Editing an antibody against an LprI family lysozyme inhibitor

Helices rich in alanine offer a binder shallow, nonpolar surfaces, but here they also carried charged and polar side chains that are costly to strip of water without a partner. That was the chemical problem posed by this site on a lysozyme inhibitor LprI family protein from Pleomorphomonadaceae. All structures and outcomes below came from computation, and none was measured.

Target sequence, possibly a single domain: MTVCRRVVFSVLALTMATLSPAAGRAADPSFDCDRPKGEIETLICGDDELAALDVELAKAFAGALARSAANNVQDLRSSQDDWVKARNACRQADDKRGCAIDAYRKRLGEI

Starting antibody Fv: VH: EVQLVESGGGLVQPGGSLRLSCAASGFTGFFFIMSWVRQAPGKGLEWVASILLDLGYADYADSVKGRFTISADTSKNTAYLQMNSLRAEDTAVYYCARISLYRLIIDLWGQGTLVTVSS VL: DIQMTQSPSSLSASVGDRVTITCRASQDINKYLAWYQQKPGKAPKLLIYSSDRFNSGVPSRFSGSGSGTDFTLTISSLQPEDFATYYCQQYVSKPFTFGQGTKVEIK

Computed backbone of the complex, before any changes:
């Protein structure tokens, strides 16, 4: 079992603290890396920055869920499914890593 | 292997207290919502409480508000249910359940721990 | 709260029978309905989510259908290991409520 913790932060690095996992092994994403579902999940499991973005998105989604009314939970769930499909389409990009990073950053701005 | 293991059940008199624990093991980076679901003898499933681990936001069923407190220790991957002012109606098997964050379904159940509230 | 009503409350069937269980929501839940199977003395386990999507390892004789307020779980040819209680659950609106259960017994 591989578990990594996020790097301890400086005062000036509030956003970097959320994006800069500890040195050493890759941070664990929100999904099971023993059974990744396709090429993009495999990429995320091997990349500290993508794994950290995935965890940040999971926390943002959990926060959105906590704030949601009943109808917003349904919409929030549906939009997340659509987004996962869009992220996984990055397997077709020339720069798969850059595509995935951009997908996470865009989604974090939306929710 | 990912597992949820409940403990802390037992026999208690009305008005008493119990603390249930749910220890998660084998998890890698995907555990954000823990829930308690109970089942009275011969009855159906009833949600009791949920907690979003990293945010600490807790929700309760009306039947237990003010009497039960859900909490978590994320460093131990453990959720707790403090049950106070217990009543006969609280007699049930208490299941710990993991709610998948994005699908919002229960994808993993513990084995259950029996709580009996009886004179 | 969204109430989930299952029909029937219980049924008796023989091995090989086609069994149909229904679940009705008190308001539109789109496709966000799950089905769980619980055998006596065991924890429930997930069979179906999103109305018609199989959980891993679920036999193909199980199927789910429906959207909106009316949902169905079907077992196309009942097997001895399928004698259990089945619960539906909506997960569109908090609290995520369960149906009262349908007990499937051997005839």
């Amino acid at each position: 079992m591989t578990v990594c913790r996020r790097v301890v932060f400086s005062v000036l690095a509030l956003t970097m603290a959320t994006l800069s996992p500890a040195a050493g092994r890759a941070a664990d994403p929100s999904f099971d890396c023993d059974r990744p579902k396709g090429e993009i999940e495999t990429l995320i499991c091997g990349d500290d920055e993508l794994a950290a973005l995935d965890v940040e998105l999971a926390k943002a989604f959990a926060g959105a869920l906590a704030r949601s009314a009943a109808n917003n939970v349904q919409d929030l769930r549906s939009s997340q499914d659509d987004w996962v499909k869009a992220r996984n389409a990055c397997r077709q990009a020339d720069d798969k890593r850059g595509c995935a990073i951009d997908a996470y950053r865009k989604r974090l701005g939306e929710i | 292997e990912v597992q949820l293991v409940e403990s802390g059940g037992g026999l208690v008199q009305p008005g008493g207290s119990l603390r249930l624990s749910c220890a998660a093991s084998g998890f890698t980076g995907f555990f954000f919502i823990m829930s308690w679901v109970r089942q009275a003898p011969g009855k159906g499933l009833e949600w009791v409480a949920s907690i979003l681990l990293d945010l600490g936001y807790a929700d309760y069923a009306d039947s237990v508000k003010g009497r039960f407190t859900i909490s978590a220790d994320t460093s131990k991957n453990t959720a707790y249910l403090q049950m106070n002012s217990l009543r006969a109606e609280d007699t049930a098997v208490y299941y710990c359940a993991r709610i998948s964050l994005y699908r919002l379904i229960i994808d993993l159940w513990g084995q259950g721990t029996l709580v009996t509230v009886s004179s | 709260d969204i109430q989930m009503t299952q029909s029937p409350s219980s049924l008796s069937a023989s091995v090989g029978d086609r069994v149909t269980i229904t679940c009705r929501a008190s308001q539109d839940i789109n496709k966000y309905l799950a089905w769980y199977q619980q055998k006596p003395g065991k924890a429930p386990k997930l069979l179906i989510y999103s109305s018609d999507r199989f959980n891993s390892g679920v036999p193909s004789r199980f199927s789910g259908s429906g959207s909106g307020t009316d949902f169905t779980l079907t077992i196309s040819s009942l097997q001895p290991e399928d004698f259990a209680t089945y619960y539906c659950q909506q997960y569109v609106s908090k609290p995520f409520t369960f149906g009262q259960g349908t007990k499937v017994e051997i005839k």

Residues are numbered sequentially along each chain. Initially, heavy-chain CDR-H2 and CDR-H3 lay against the target helix bearing Ala58, Phe61, Ala62, Leu65 and Ala66, while the light chain met target Ala70, Gln74 and Arg77. Each variant was compared with the parent sequence, meaning the best design up to that point.

1. Heavy-chain Y102F, in CDR-H3, left predicted binding about the same. Phenylalanine gave up the tyrosine's hydrogen bond to the target Ala58 backbone but still lay against target Ala58, Phe61 and Gln80, suggesting that the hydroxyl contributed little. The edit was not kept.

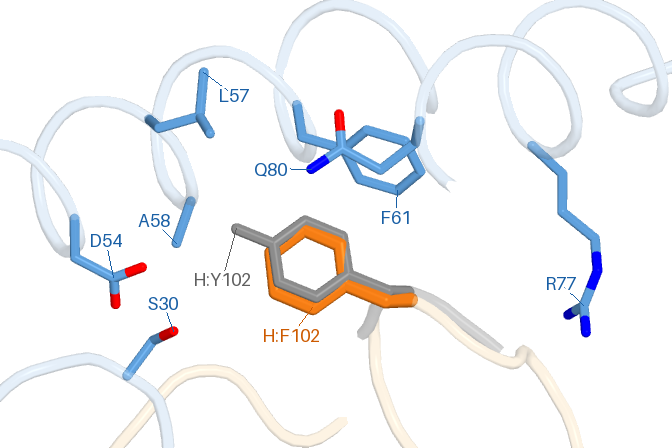
Heavy-chain Y102F near target Ala58, Phe61 and Gln80, with the old side chain gray, the new one orange and target residues blue. Only one of the repeated predictions is pictured each time, with dashes for its possible hydrogen bonds; the text follows the consensus of the predictions, so the two can differ.

2. With heavy-chain S100R, also in CDR-H3, predicted binding was stronger. Neither serine nor arginine touched the target consistently, so direct contacts did not explain the gain. The pose shifted and heavy-chain Phe31 reached target Pro29, which hinted at an indirect effect. This variant became the parent sequence.

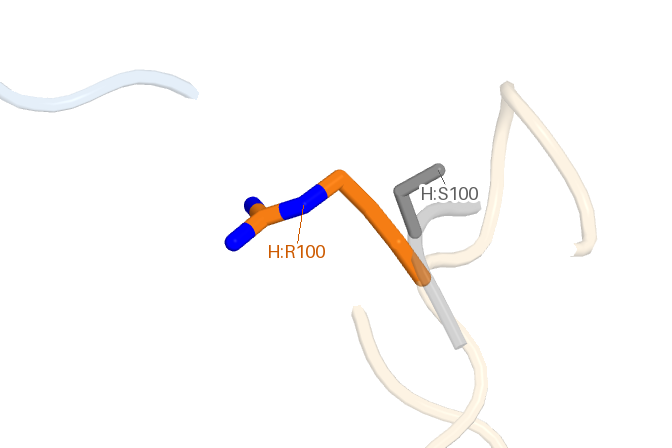
Heavy-chain S100R, with no target residue close enough to draw.

3. Heavy-chain F31T, in CDR-H1, gave a poorer predicted binder and was dropped. The phenylalanine had covered target Pro29, Ser30, Val55 and Ala58, bridging a loop and a helix, whereas threonine reached only Ser30. A new salt bridge between heavy-chain Asp54 and target Lys59 apparently could not repay the lost packing.

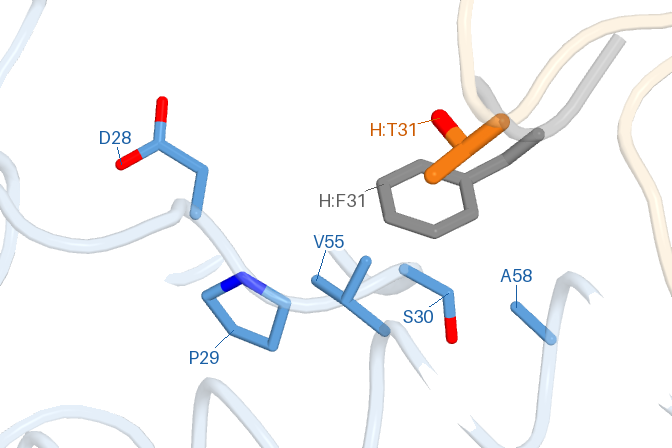
Heavy-chain F31T beside target Pro29, Ser30, Val55 and Ala58.

4. Light-chain N30D, in CDR-L1, made no real difference to the modelled interface. Asparagine and aspartate both merely grazed target Gln74, so the added charge probably stayed in water. The parent sequence stood.

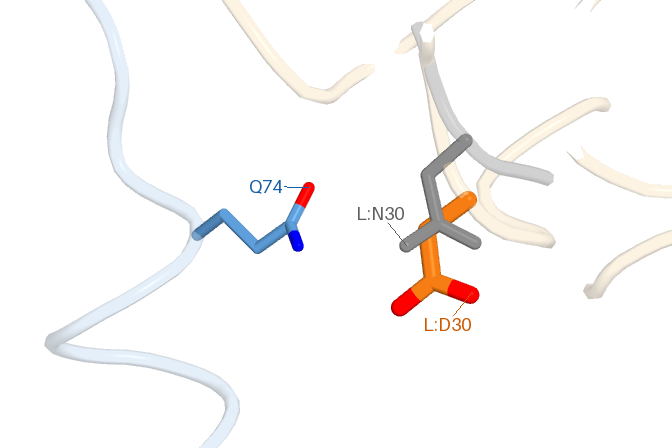
Light-chain N30D near target Gln74.

5. Predicted binding was far weaker with heavy-chain L101Y, in CDR-H3. Leucine had nestled among target Ala58, Phe61 and Ala62, but the tyrosine variant could not be placed reliably and was discarded. A longer, rigid ring may not have fitted so close to the helix.

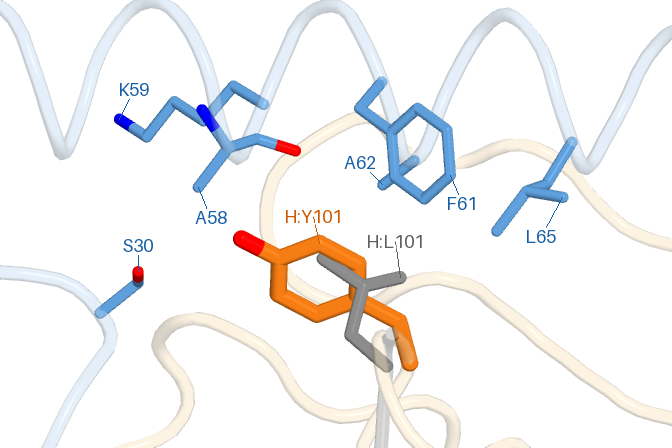
Heavy-chain L101Y with target Ala58, Phe61 and Ala62.

6. Heavy-chain Y102F/light-chain V92A left predicted binding essentially level, and neither edit was retained. Phe102 kept the tyrosine's packing and added target Ser30. In CDR-L3, Ala92 touched target Gln74 as valine had and formed a hydrogen bond with it, backbone to backbone. A backbone hydrogen bond to target Arg77 was lost at light-chain Tyr91, and another gained at heavy-chain Arg103.

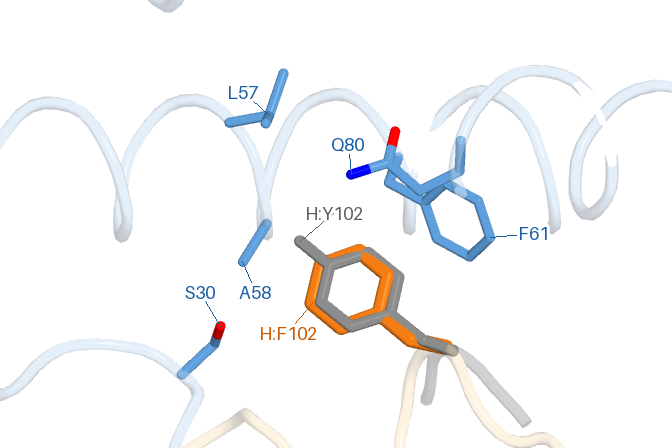
Heavy-chain Y102F among target Ser30, Ala58, Phe61 and Gln80.

7. The modelled interface deteriorated sharply with heavy-chain F31Q, which was rejected. No dependable pose remained to show what replaced the ring's contacts with target Pro29, Ser30, Val55 and Ala58. Glutamine is longer than threonine but flexible and polar, so this largely nonpolar patch seemed to need more than reach.

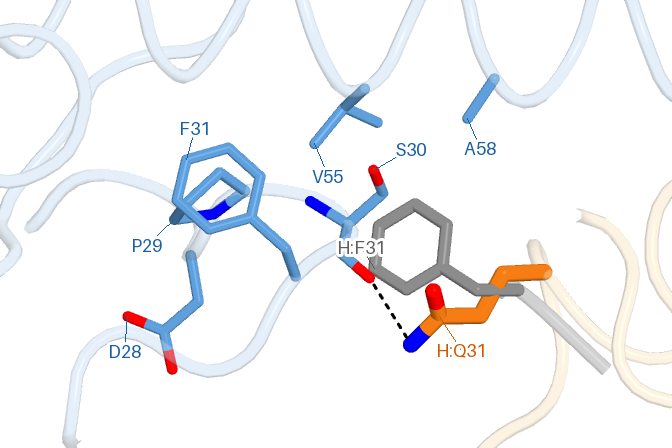
Heavy-chain F31Q near target Pro29, Ser30, Val55 and Ala58.

8. Light-chain S93T, in CDR-L3, had little effect on predicted binding and was set aside. Serine had only brushed target Ala70 and Asn71, and threonine made no lasting contact, as might be expected at the rim of an interface.

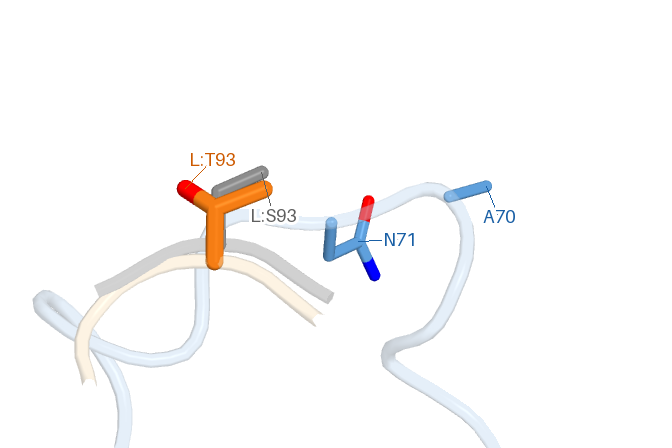
Light-chain S93T near target Ala70 and Asn71.

9. Heavy-chain F30H/Y102R was a much poorer predicted binder and was not pursued. Phe30, in CDR-H1, had rested on target Lys59, and Tyr102 on target Ala58, Phe61 and Gln80. The variant had no reliable pose. Placing a charge against Phe61 could have been costly, but either edit might have been responsible.

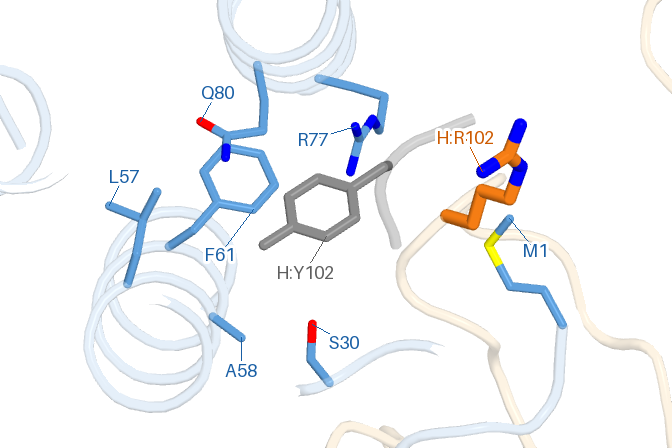
Heavy-chain Y102R with target Ala58, Phe61, Arg77 and Gln80.

10. Heavy-chain Y102V made predicted binding far weaker and was discarded, again without a trustworthy pose. Valine is nonpolar but short, and probably could not span target Ala58, Phe61 and Gln80 as tyrosine and phenylalanine had. Hydrophobicity alone appeared insufficient here.

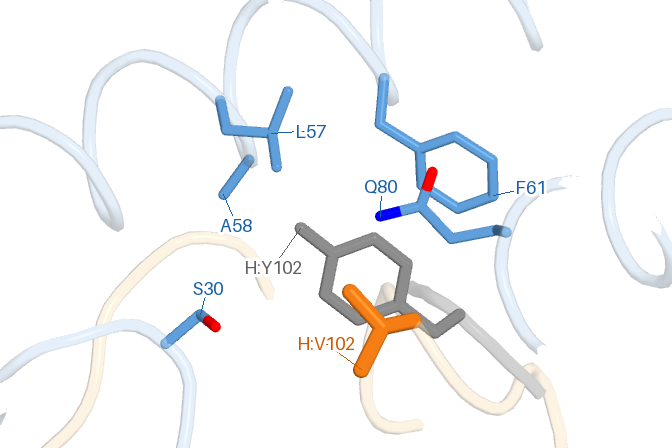
Heavy-chain Y102V beside target Ala58, Phe61 and Gln80.

11. With heavy-chain L104N, in CDR-H3, the modelled interface deteriorated severely, and the parent sequence was retained. Leucine had leaned on target Leu65 and Arg77, while the variant's placement was uncertain. Asparagine is of similar size, so the likely cost was a polar amide facing a hydrocarbon surface.

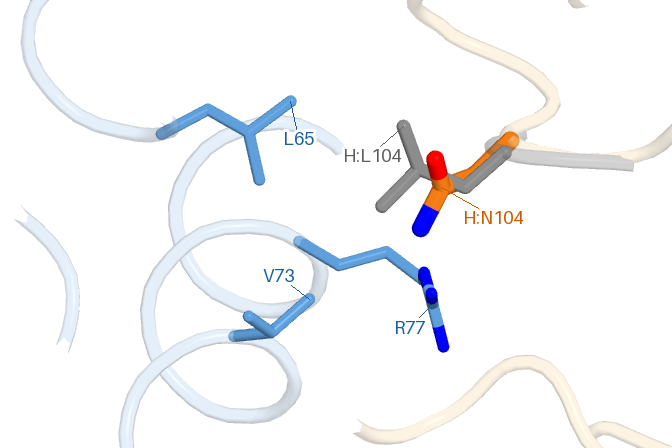
Heavy-chain L104N, laid onto the earlier design's pose, near target Leu65, Val73 and Arg77.

12. Predicted binding held steady with heavy-chain Y102W. Tryptophan preserved the contacts with target Ala58, Phe61 and Gln80, and also touched and hydrogen-bonded to target Ser30. The site evidently had room for a larger aromatic group without rewarding it, and the edit was not adopted.

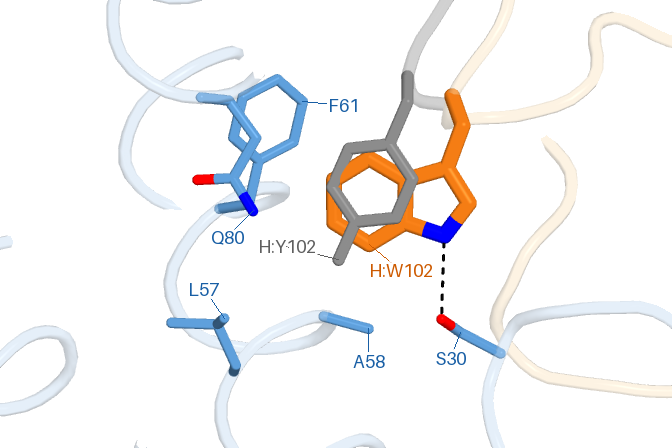
Heavy-chain Y102W among target Ser30, Ala58, Phe61 and Gln80.

13. Heavy-chain D54L, in CDR-H2, improved the modelled interface and joined S100R in the parent sequence. Aspartate had lacked a stable partner, whereas leucine packed against target Ala58 and Lys59. Lysine has a long hydrocarbon stem, so it can suit a nonpolar neighbour. This packing seemingly outweighed the lost contacts of heavy-chain Phe30 with target Lys59 and light-chain Tyr91 with target Arg77.

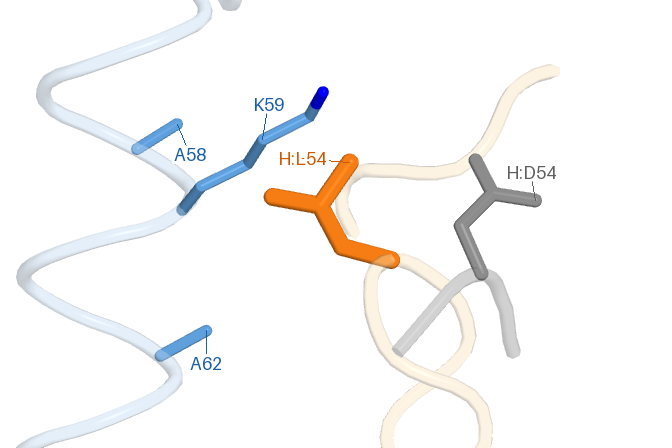
Heavy-chain D54L next to target Ala58, Lys59 and Ala62.

14. Heavy-chain Y57H/L104W was a poorer predicted binder and was dropped. In CDR-H2, histidine stayed on target Ala66 as tyrosine had. Trp104 extended the leucine's contact with target Leu65 to Phe61, Leu76 and Arg77. Wider contact did not guarantee a better fit, though the loss could not be assigned to either edit.

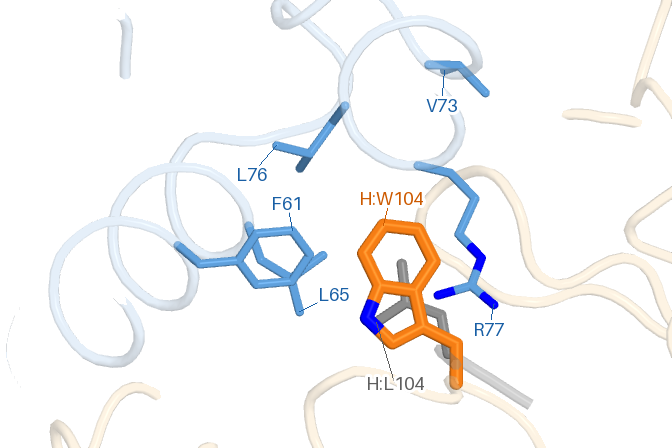
Heavy-chain L104W among target Phe61, Leu65, Leu76 and Arg77.

15. Light-chain V92Y left the modelled interface about as good as before and was not kept. Tyrosine lay against target Gln74 just as valine had, and light-chain Tyr91 regained its backbone hydrogen bond to target Arg77. Side-chain size seemed to matter little at position 92.

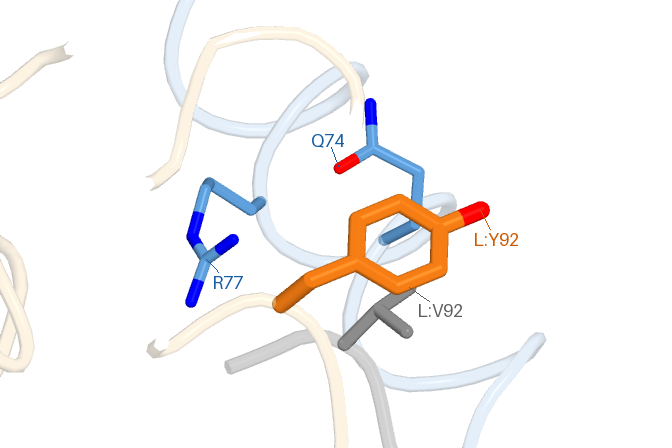
Light-chain V92Y near target Gln74 and Arg77.

16. Heavy-chain L52I/Y102F gave stronger predicted binding, and both edits entered the parent sequence. In CDR-H2, Ile52 met target Leu65 and Ala66, where leucine had met Ala62. Phe102 added target Leu57 to the tyrosine's contacts, and heavy-chain Tyr57 gained a hydrogen bond to the target Ala66 backbone. Y102F had been neutral in an earlier background, but L52I was never tested alone, so the credit belonged to the pair.

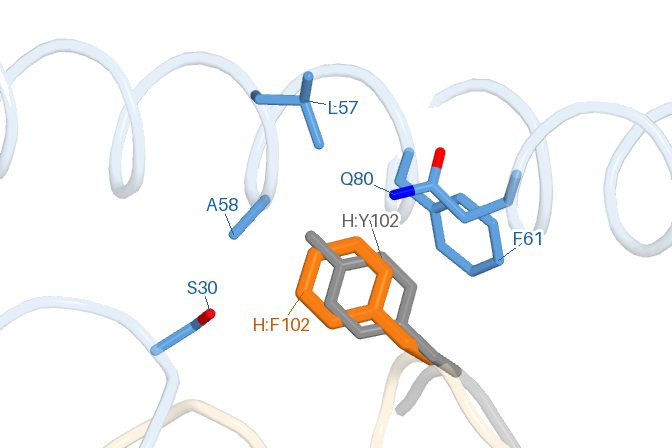
Heavy-chain Y102F against target Leu57, Ala58, Phe61 and Gln80.

17. With heavy-chain F31Y, predicted binding hardly moved, and the parent sequence stood. Tyrosine kept the packing on target Pro29, Ser30 and Ala58 and added a hydrogen bond to the target Asp28 backbone. Together with the threonine and glutamine variants, this suggested that the ring was what mattered.

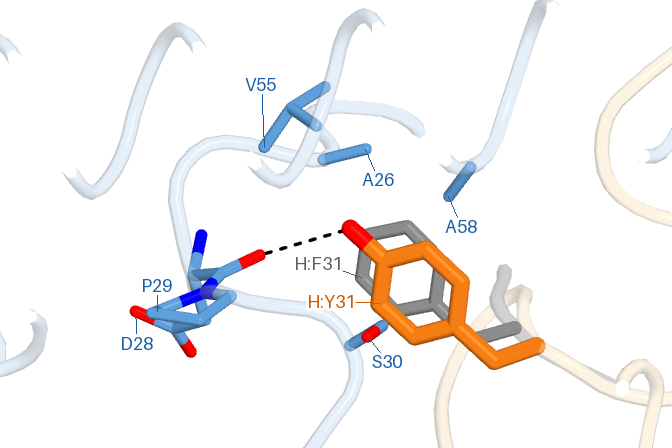
Heavy-chain F31Y beside target Asp28, Pro29, Ser30 and Ala58.

18. Light-chain Y91N, in CDR-L3, produced a comparable predicted binder and was not carried forward. Tyrosine had packed against target Arg77, whereas asparagine hydrogen-bonded to it through both backbone and side chain. Arginine offers a flat face as well as hydrogen-bond donors, so either arrangement may have served.

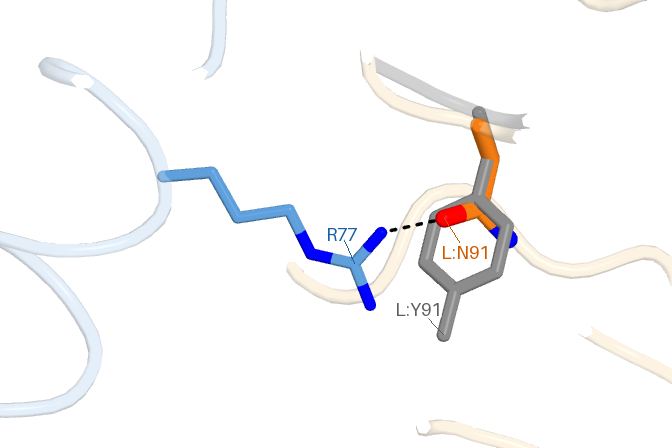
Light-chain Y91N beside target Arg77.

The best design overall was variant 16, carrying heavy-chain L52I/D54L/S100R/Y102F and the original light chain. Its predicted binding was far stronger than that of the starting antibody, and its interface was modelled with confidence.

Final sequence: VH: EVQLVESGGGLVQPGGSLRLSCAASGFTGFFFIMSWVRQAPGKGLEWVASIILLLGYADYADSVKGRFTISADTSKNTAYLQMNSLRAEDTAVYYCARIRLFRLIIDLWGQGTLVTVSS VL: DIQMTQSPSSLSASVGDRVTITCRASQDINKYLAWYQQKPGKAPKLLIYSSDRFNSGVPSRFSGSGSGTDFTLTISSLQPEDFATYYCQQYVSKPFTFGQGTKVEIK

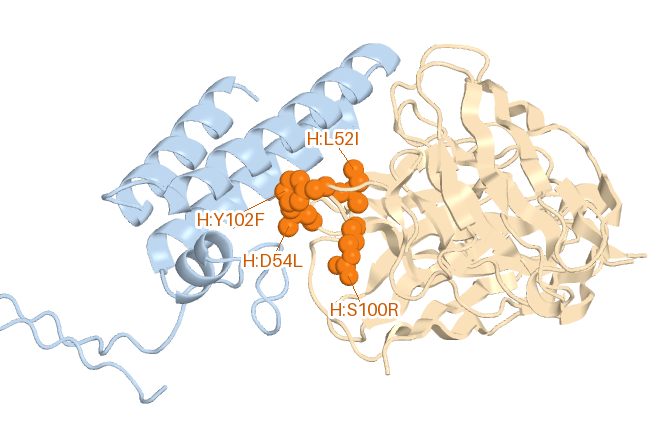
The final complex, with the target pale blue, the binder pale orange and side chains that differ from the start shown as orange spheres.

For this target, the predictions favored well-fitted nonpolar cover of the helix from Leu57 to Ala66, supplied mainly by the heavy chain. They favored aromatic rings at heavy-chain position 31, over target Pro29, Ser30 and Ala58, and at position 102, against target Phe61 and Gln80. Leucine suited heavy-chain position 101 beside target Ala62, position 104 on target Leu65, and position 54 on target Ala58 and Lys59. Heavy-chain Ile52 was favored in combination with Phe102, and Arg100 helped without a direct contact.

The light chain bordered this core, with Tyr32 engaging target Arg77 and Asp81, and its positions 30 and 91 to 93 tolerated the changes tried. The predictions argued against trading the heavy-chain rings at 31 and 102 for small or nonaromatic polar side chains, putting a bulky ring at 101, or making 104 polar. Extra hydrogen bonds at the edges brought no clear predicted gain.